# Fitting a Helical Minibinder to a Core-Binding Domain Protein

A surface that mixes hydrophobic side chains with charges of both signs poses a double problem. A binder must cover the nonpolar parts closely, yet give each charge it approaches either a partner or access to water. The core-binding (CB) domain-containing protein from Micromonosporaceae offered such a surface, spread over helices, strands and loops.

Target sequence: MSSSPRYEDLFAYLDAVARAGHLKKTSIDLARSTLKRVLEATDVTIDTALNDLDIDRIREQLESLDLKPTTAEAYAGRLRRMVKESREWATGEPLKKAREEKSMIDYPLQLRPGMRLNFTLPADLTAAEVDRIGRFLTALIVEEDETENAAPQAKGEEETED

Starting minibinder, 73 residues: SEAEKRRQRRSIAEQTIGFTLWIIRAQGKVYLALQDGAPPAELEAAQRELRDEEAALARFQRMADEILRRQRQ

A model of the two together, with the target as the first chain:
């Protein structure tokens, strides 16, 4: 029987994603930094089985080391997602029931009283698509107090593209 | 300090967007599992993933709201 995936397999997953160009370099670097910080700050080791990772305990350990709670939660969230994504990648399993016609889901969002937005998204969003949509939405954020449009180069992520 | 506050607000918004999109992806997995009549174990795993992502966003939002509230002082 094959051995269970281990923490070191998360690094192998990130290397594969980086070679495939599915995520921007800054996102990959952030993910690697998260994995390294967990190794340095908790009792997780490179050989820890992924099924044995206790994300809530890891978050608590990070908080005890003077990390802000929001930072610790962000690290825990990234770790949780990487574990799930690496398992999907390791199985080589695409969507089991690839359909000729994609299922679309409407997500109504009440933006303010009397105003509702509808988002229509595929039901089978990939991690790369989540990242792309997130970057698009982040670029739309308008700072009402900022008169200077100084933020166009705040992110250098596009320079890793091709 | 004002520049730092703006940076914090942007970082919170960026992370909130990320957490929300991960919830949306998890909702899609539950939707597909139900539509395709997936085995109970597969449906349960998808539902657990969704609840984990919802809990993560809720925890993040609580902490972020406190930060934003203090910035208004």
């Amino acid at each position: 029987m094959s051995s269970s995936p281990r923490y070191e397999d998360l690094f192998a997953y990130l290397d594969a994603v980086a070679r495939a160009g599915h995520l921007k370099k800054t996102s990959i670097d952030l993910a690697r930094s998260t994995l390294k910080r967990v190794l340095e700050a908790t009792d997780v080791t490179i050989d820890t089985a992924l099924n044995d990772l206790d994300i809530d305990r890891i978050r608590e350990q990070l908080e005890s080391l003077d990390l802000k709670p929001t930072t610790a939660e962000a690290y825990a969230g990234r770790l949780r997602r990487m574990v799930k994504e690496s398992r999907e990648w390791a199985t080589g399993e695409p969507l089991k029931k690839a359909r000729e016609e994609k299922s679309m889901i409407d997500y109504p969002l009440q933006l303010r009283p009397g105003m509702r937005l509808n988002f229509t998204l595929p039901a089978d969003l990939t991690a790369a698509e989540v990242d792309r949509i997130g970057r698009f939405l982040t670029a739309l954020i308008v700072e009402e107090d900022e008169t200077e449009n100084a933020a166009p180069q705040a992110k250098g992520e596009e320079e890793t593209e091709d | 300090s004002e520049a730092e506050k703006r940076r914090q607000r942007r970082s919170i918004a960026e992370q909130t967007i990320g957490f929300t999109l991960w919830i949306i992806r998890a909702q899609g997995k539950v939707y597909l599992a139900l539509q395709d009549g997936a085995p109970p174990a597969e449906l349960e795993a998808a539902q657990r993933e969704l609840r984990d992502e919802e809990a993560a966003l809720a925890r993040f939002q609580r902490m972020a709201d406190e930060i934003l509230r203090r910035q208004r002082q």

All structures and binding effects described here were computed, not measured in a laboratory. The binder met the target with two helices. Each mutant was made from the best design so far, called the working design, and compared with it. Edited residues always belong to the binder.

## The helix 1 face and its neighbors

The first mutant combined Arg10 to Trp with Leu21 to Asn, and the predicted effect was to weaken binding greatly. Arg10 had lacked a stable partner, whereas Leu21 had rested against the target's Ile133. No reliable complex emerged, so new contacts could not be read. A polar amide plausibly made a poor substitute for leucine on a hydrophobic surface.

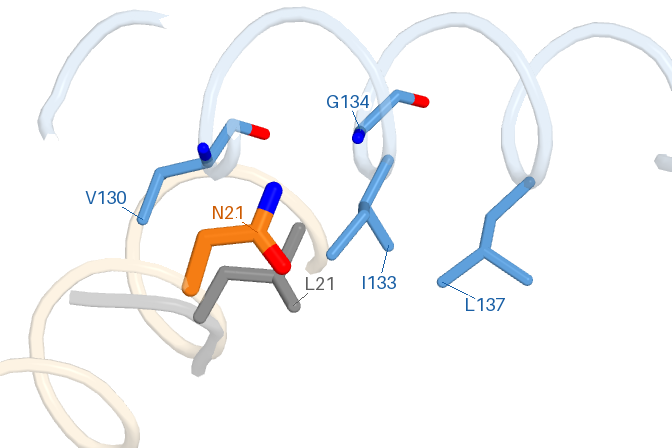
Leu21 to Asn near the target's Val130, Ile133 and Leu137, with the old side chain gray, the new one orange and target residues blue. Dashes in these pictures mark polar contacts in a single prediction; the text follows the consensus of the predictions, so the two can differ.

The mutant bearing Trp22 to Asp and Phe60 to Ser was a weaker predicted binder. Trp22 had covered the target's Arg81, Ala127 and Val130, and Phe60, on helix 2, had touched its Thr70. The new arrangement was uncertain, but trading broad rings for small polar groups probably left those surfaces exposed.

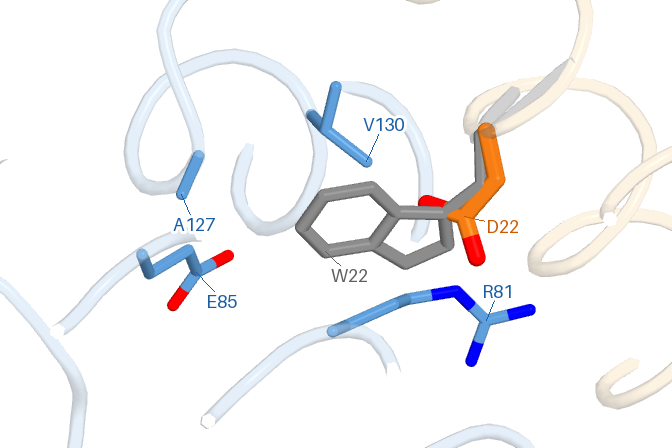
Trp22 to Asp beside the target's Arg81, Glu85, Ala127 and Val130.

Relative to the working design, Trp22 to Glu, Ile24 to Trp, Arg25 to Val and Ala56 to Leu made a far poorer binder in the model. Ile24 had fitted against the target's Tyr107 and Leu121, and Arg25 had hydrogen-bonded to the backbone of its Leu125, which a valine side chain cannot do. Ala56 had been marginal. With the Trp22 ring also gone and no dependable structure, the blame could not be divided.

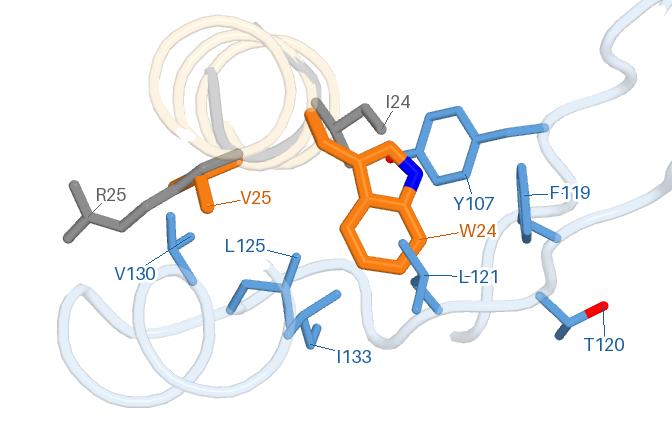
Ile24 to Trp and Arg25 to Val near the target's Tyr107, Leu121, Leu125 and Val130.

Together, Arg10 to Phe, Glu14 to Ala, Ile24 to Arg and Glu53 to Asp were predicted to weaken binding sharply. Glu14 had lain against the target's Thr138, and Glu53 had formed a salt bridge with its Arg81. The mutant could not be placed reliably. A charge in the nonpolar seat of Ile24 was one likely cost, and the shorter reach of aspartate another.

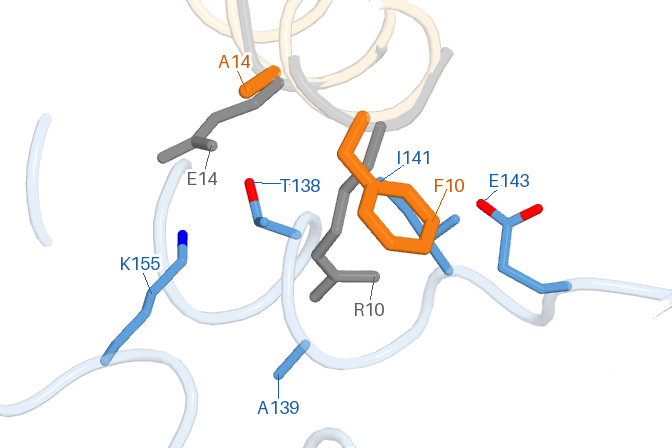
Arg10 to Phe and Glu14 to Ala near the target's Thr138, Ile141 and Glu143.

## The margins of the site

With Glu14 to Tyr and Gln35 to Leu, the mutant was a much weaker predicted binder. Leucine could not keep the hydrogen bond from Gln35 to the target's Ser103, and tyrosine may have been too bulky beside its Thr138. Both explanations remained conjecture without a trustworthy complex.

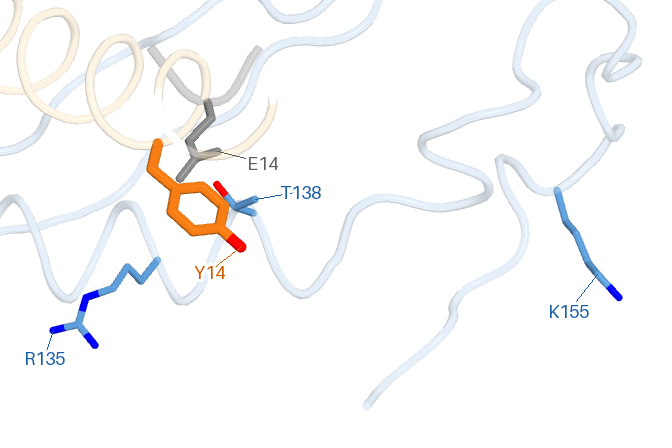
Glu14 to Tyr near the target's Arg135 and Thr138.

Glu14 to Thr and Glu49 to Tyr gave a roughly equivalent binder in the calculation, and neither was kept. The binder moved, Thr14 only grazed the target's Thr138 and Ile141, and Tyr49 gave up the contact with its Lys84. Neither glutamate appeared indispensable.

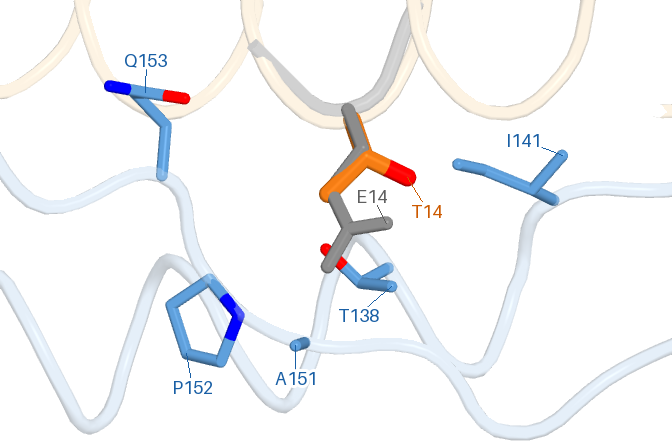
Glu14 to Thr beside the target's Thr138 and Ile141.

The expected effect of Leu32 to Ala and Asp36 to Trp was to weaken binding. Leu32 had leaned on the target's loop residues Ala123 and Asp124, and Asp36 had paired with its Arg99. The mutant's placement was unresolved, but alanine offers less covering surface and tryptophan offers no charge.

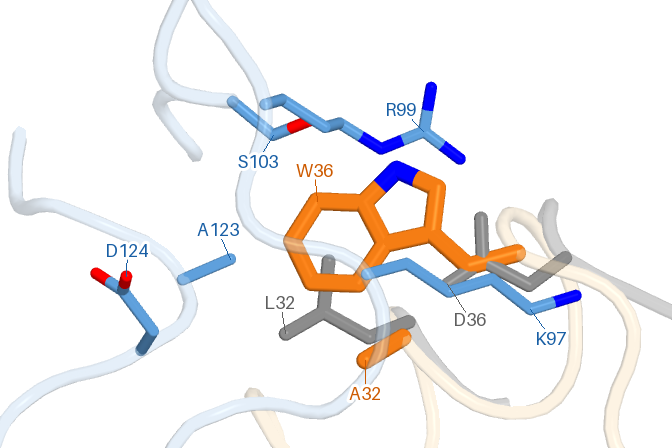
Leu32 to Ala and Asp36 to Trp near the target's Arg99, Ala123 and Asp124.

As a variant of the working design, the mutant with Lys29 to Tyr and Ala56 to Arg was predicted to bind about equally well, and it was set aside. The binder repositioned, and position 29 exchanged a salt bridge with the target's Glu88 for contact with its Asp124 and a hydrogen bond to its Leu125 backbone. Arg56 found no lasting partner. The loss and gain may have cancelled.

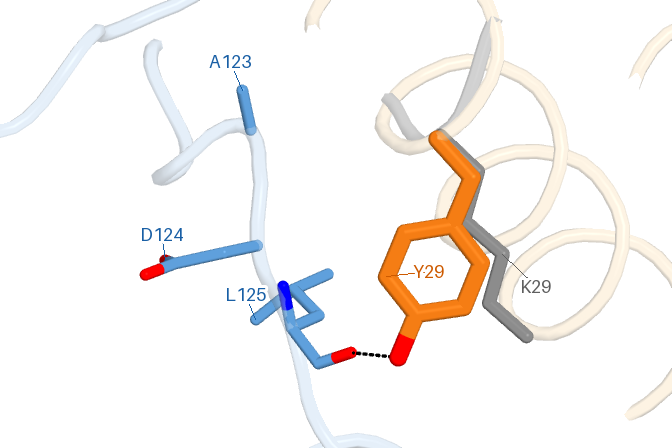
Lys29 to Tyr beside the target's Ala123, Asp124 and Leu125.

## Along the target's helices

Gly18 to Phe and Glu49 to Gly made a better predicted binder, which became the working design. Where glycine had made no stable contact, Phe18 lay across the target's Asp131, Gly134 and Arg135. A glycine in a target helix leaves a hollow that a ring can fill, so this edit seemed the likelier contributor, especially as Gly49 lost its hold on the target's Lys84. As the binder resettled, its Arg10 paired with the target's Glu143 and its Leu21 reached the target's Val130.

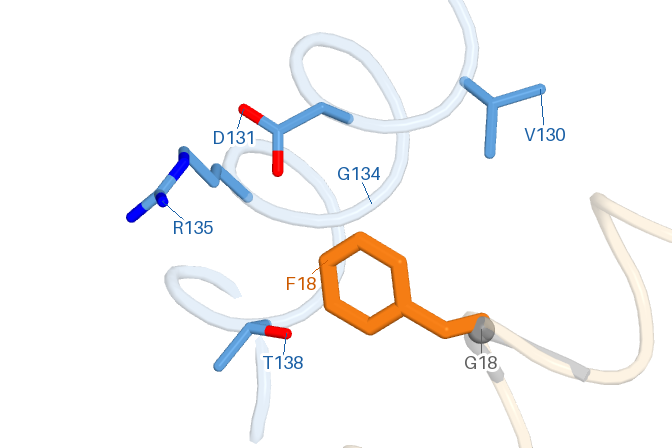
Gly18 to Phe beside the target's Asp131, Gly134 and Arg135.

Leu21 to Asn and Ile24 to Tyr were computed to weaken binding severely, and no credible complex formed. Leu21 had been touching the target's Val130 and Ile133, and Ile24 its Tyr107 and Leu121. Asn21 had now accompanied a large predicted loss twice, as had an aromatic ring at position 24. Both sites seemed to suit compact aliphatic side chains.

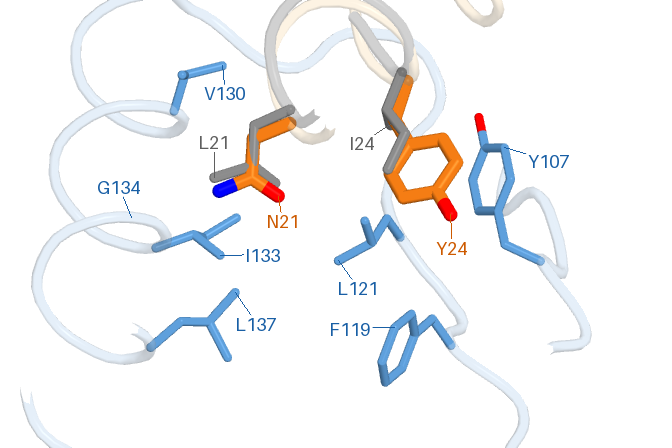
Leu21 to Asn and Ile24 to Tyr near the target's Tyr107, Leu121, Val130 and Ile133.

The mutant carrying Arg25 to Lys and Ile67 to Thr was a stronger predicted binder, and both edits were retained. Lys25 lost arginine's hydrogen bond but still lay along the target's Leu125, Thr126 and Val130, and it formed a salt bridge with its Glu85. Thr67 merely brushed the target's Thr70. The binder also shifted, bringing its Gln8 against the target's Lys68 and its Trp22 against the target's Arg81 and Glu85, so the gain may have been distributed.

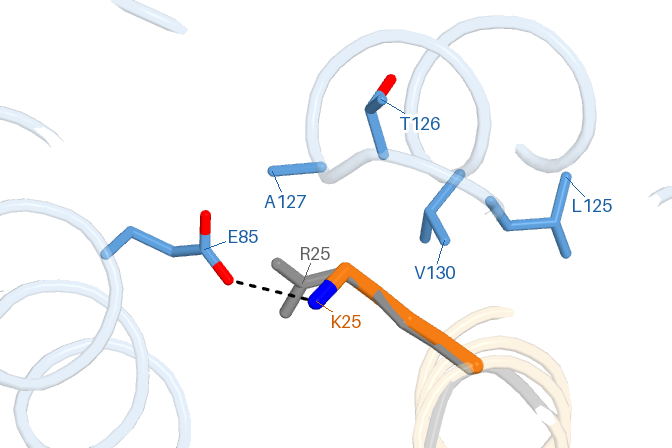
Arg25 to Lys beside the target's Glu85, Leu125, Thr126 and Val130.

Gln15 to Arg, Phe18 to Gln, Lys29 to Tyr and Arg59 to Glu produced a far poorer binder in the model, with no well-defined position. Gln15 had touched the target's Ala74. The other edits removed the ring over the target's Gly134 and the salt bridges to its Glu88 and Glu73. Since Tyr29 had been tolerated earlier, suspicion fell more on the rest, including an acid introduced opposite the target's Glu73.

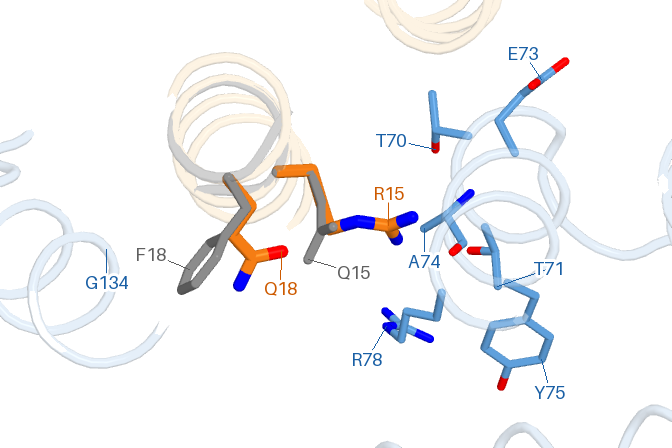
Gln15 to Arg and Phe18 to Gln near the target's Glu73, Ala74 and Gly134.

## The charged rim and helix 2

The predicted effect of Gln35 to Arg and Gly49 to Glu was to strengthen binding, and the pair was carried forward. Arg35 kept the hydrogen bond to the target's Ser103 and added a salt bridge to its Glu101. The restored Glu49 met the target's Lys84 again, though close to the like charge of its Glu88, and may also have steadied helix 2. These gains apparently outweighed the loss of the bridge from the binder's Asp36 to the target's Arg99.

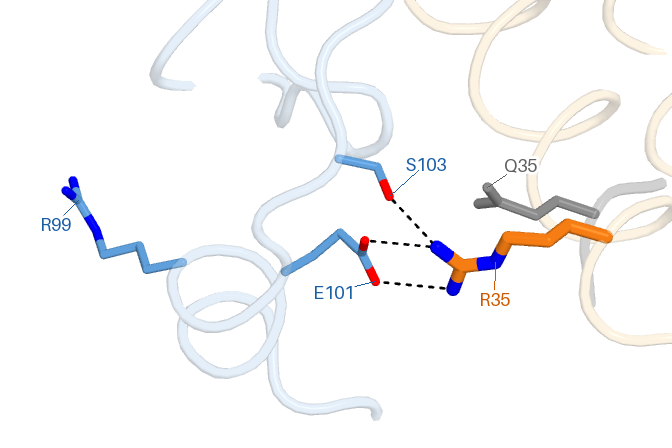
Gln35 to Arg beside the target's Arg99, Glu101 and Ser103.

The mutant with Glu53 to His and Met63 to Glu was a weaker predicted binder. Glu53 had bridged to the target's Arg80 and Arg81, and Met63 had covered its Pro69. Neither replacement held a contact. The binder moved, and its Phe19 and Trp22 left the target's Arg81.

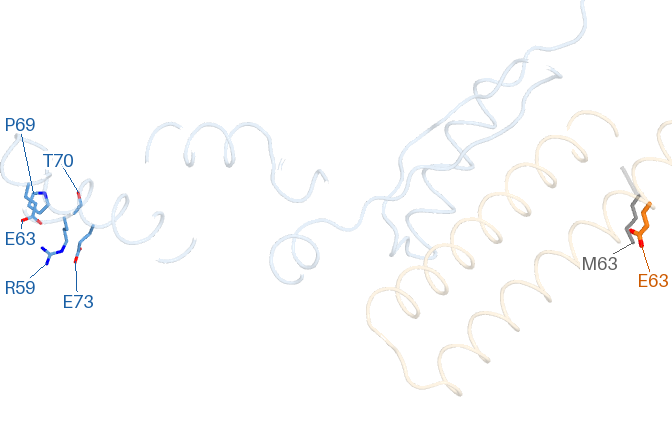
Met63 to Glu near the target's Pro69, Thr70 and Glu73.

Relative to the working design, Gln27 to Lys and Glu53 to His likewise gave a poorer predicted binder. Position 27 only skimmed the target's Tyr107 before and after, while His53 again lost the salt bridges. Phe19 and Trp22 again parted from the target's Arg81, and Phe18 from its Arg135. The repeated pattern implicated histidine, which is mostly neutral and cannot replace a carboxylate opposite arginines.

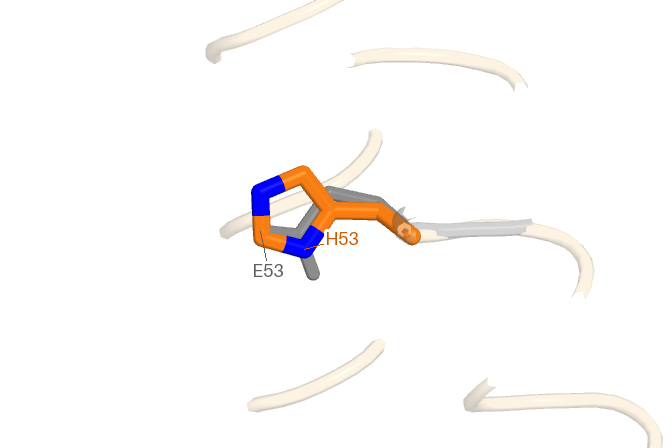
Glu53 to His, with no target residue close enough to be drawn.

Ile23 to Val, Leu57 to Phe, Arg62 to Ala and Met63 to Leu were together predicted to strengthen binding, and all were kept. Only position 63 held a target contact, with leucine succeeding methionine on Pro69. Elsewhere, the binder's Ile17 reached the target's Gly134 and its Phe19 the target's Ala74, while the Arg59 residues of the two chains stopped pressing together but stayed close. The contacts did not reveal which edit helped.

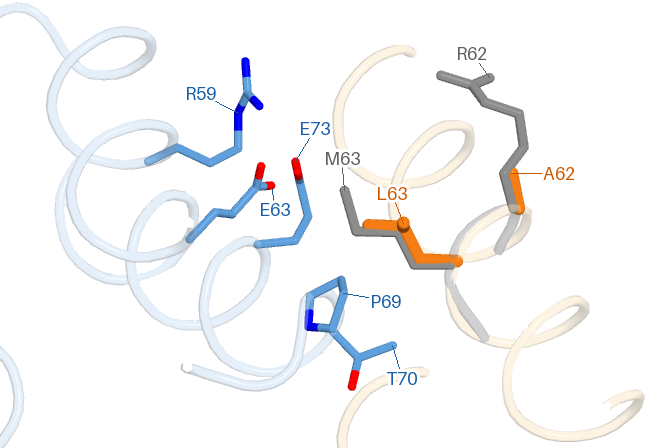
Arg62 to Ala and Met63 to Leu near the target's Arg59, Pro69 and Glu73.

## The assembled interface

That mutant was the best overall, with a confidently modelled interface and far better predicted binding than the start. It differed from the start by Phe18, Val23, Lys25, Arg35, Phe57, Ala62, Leu63 and Thr67.

Final sequence: SEAEKRRQRRSIAEQTIFFTLWVIKAQGKVYLALRDGAPPAELEAAQRELRDEEAAFARFQALADETLRRQRQ

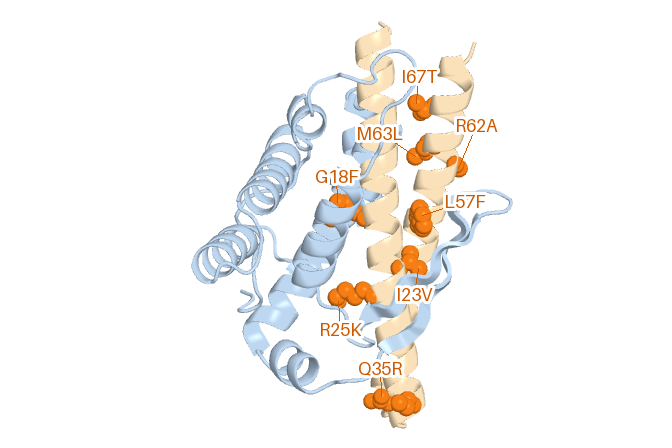
The final complex, with the target pale blue, the binder pale orange and side chains that differ from the start as orange spheres.

Because edits always came in groups, the preferences of single positions were inferences. The predictions favored a hydrophobic face on helix 1: aliphatic Ile17, Leu21 and Ile24 against the target's Leu137, Ile133 and Leu121, with rings at 18 and 22 over its Gly134 and Val130. The binder's Phe19, Tyr31, Leu32, Phe60 and Leu63 extended this cover.

Around that face, the predictions favored matched charges: Lys25 opposite the target's Glu85, Arg35 opposite its Glu101, and Glu53 opposite its Arg80 and Arg81. Positions 14, 29 and 49 allowed some latitude. The changes to avoid, on this computed evidence, were a polar residue at 21, an acid at 22, bulk or charge at 24, and loss of the carboxylate at 53.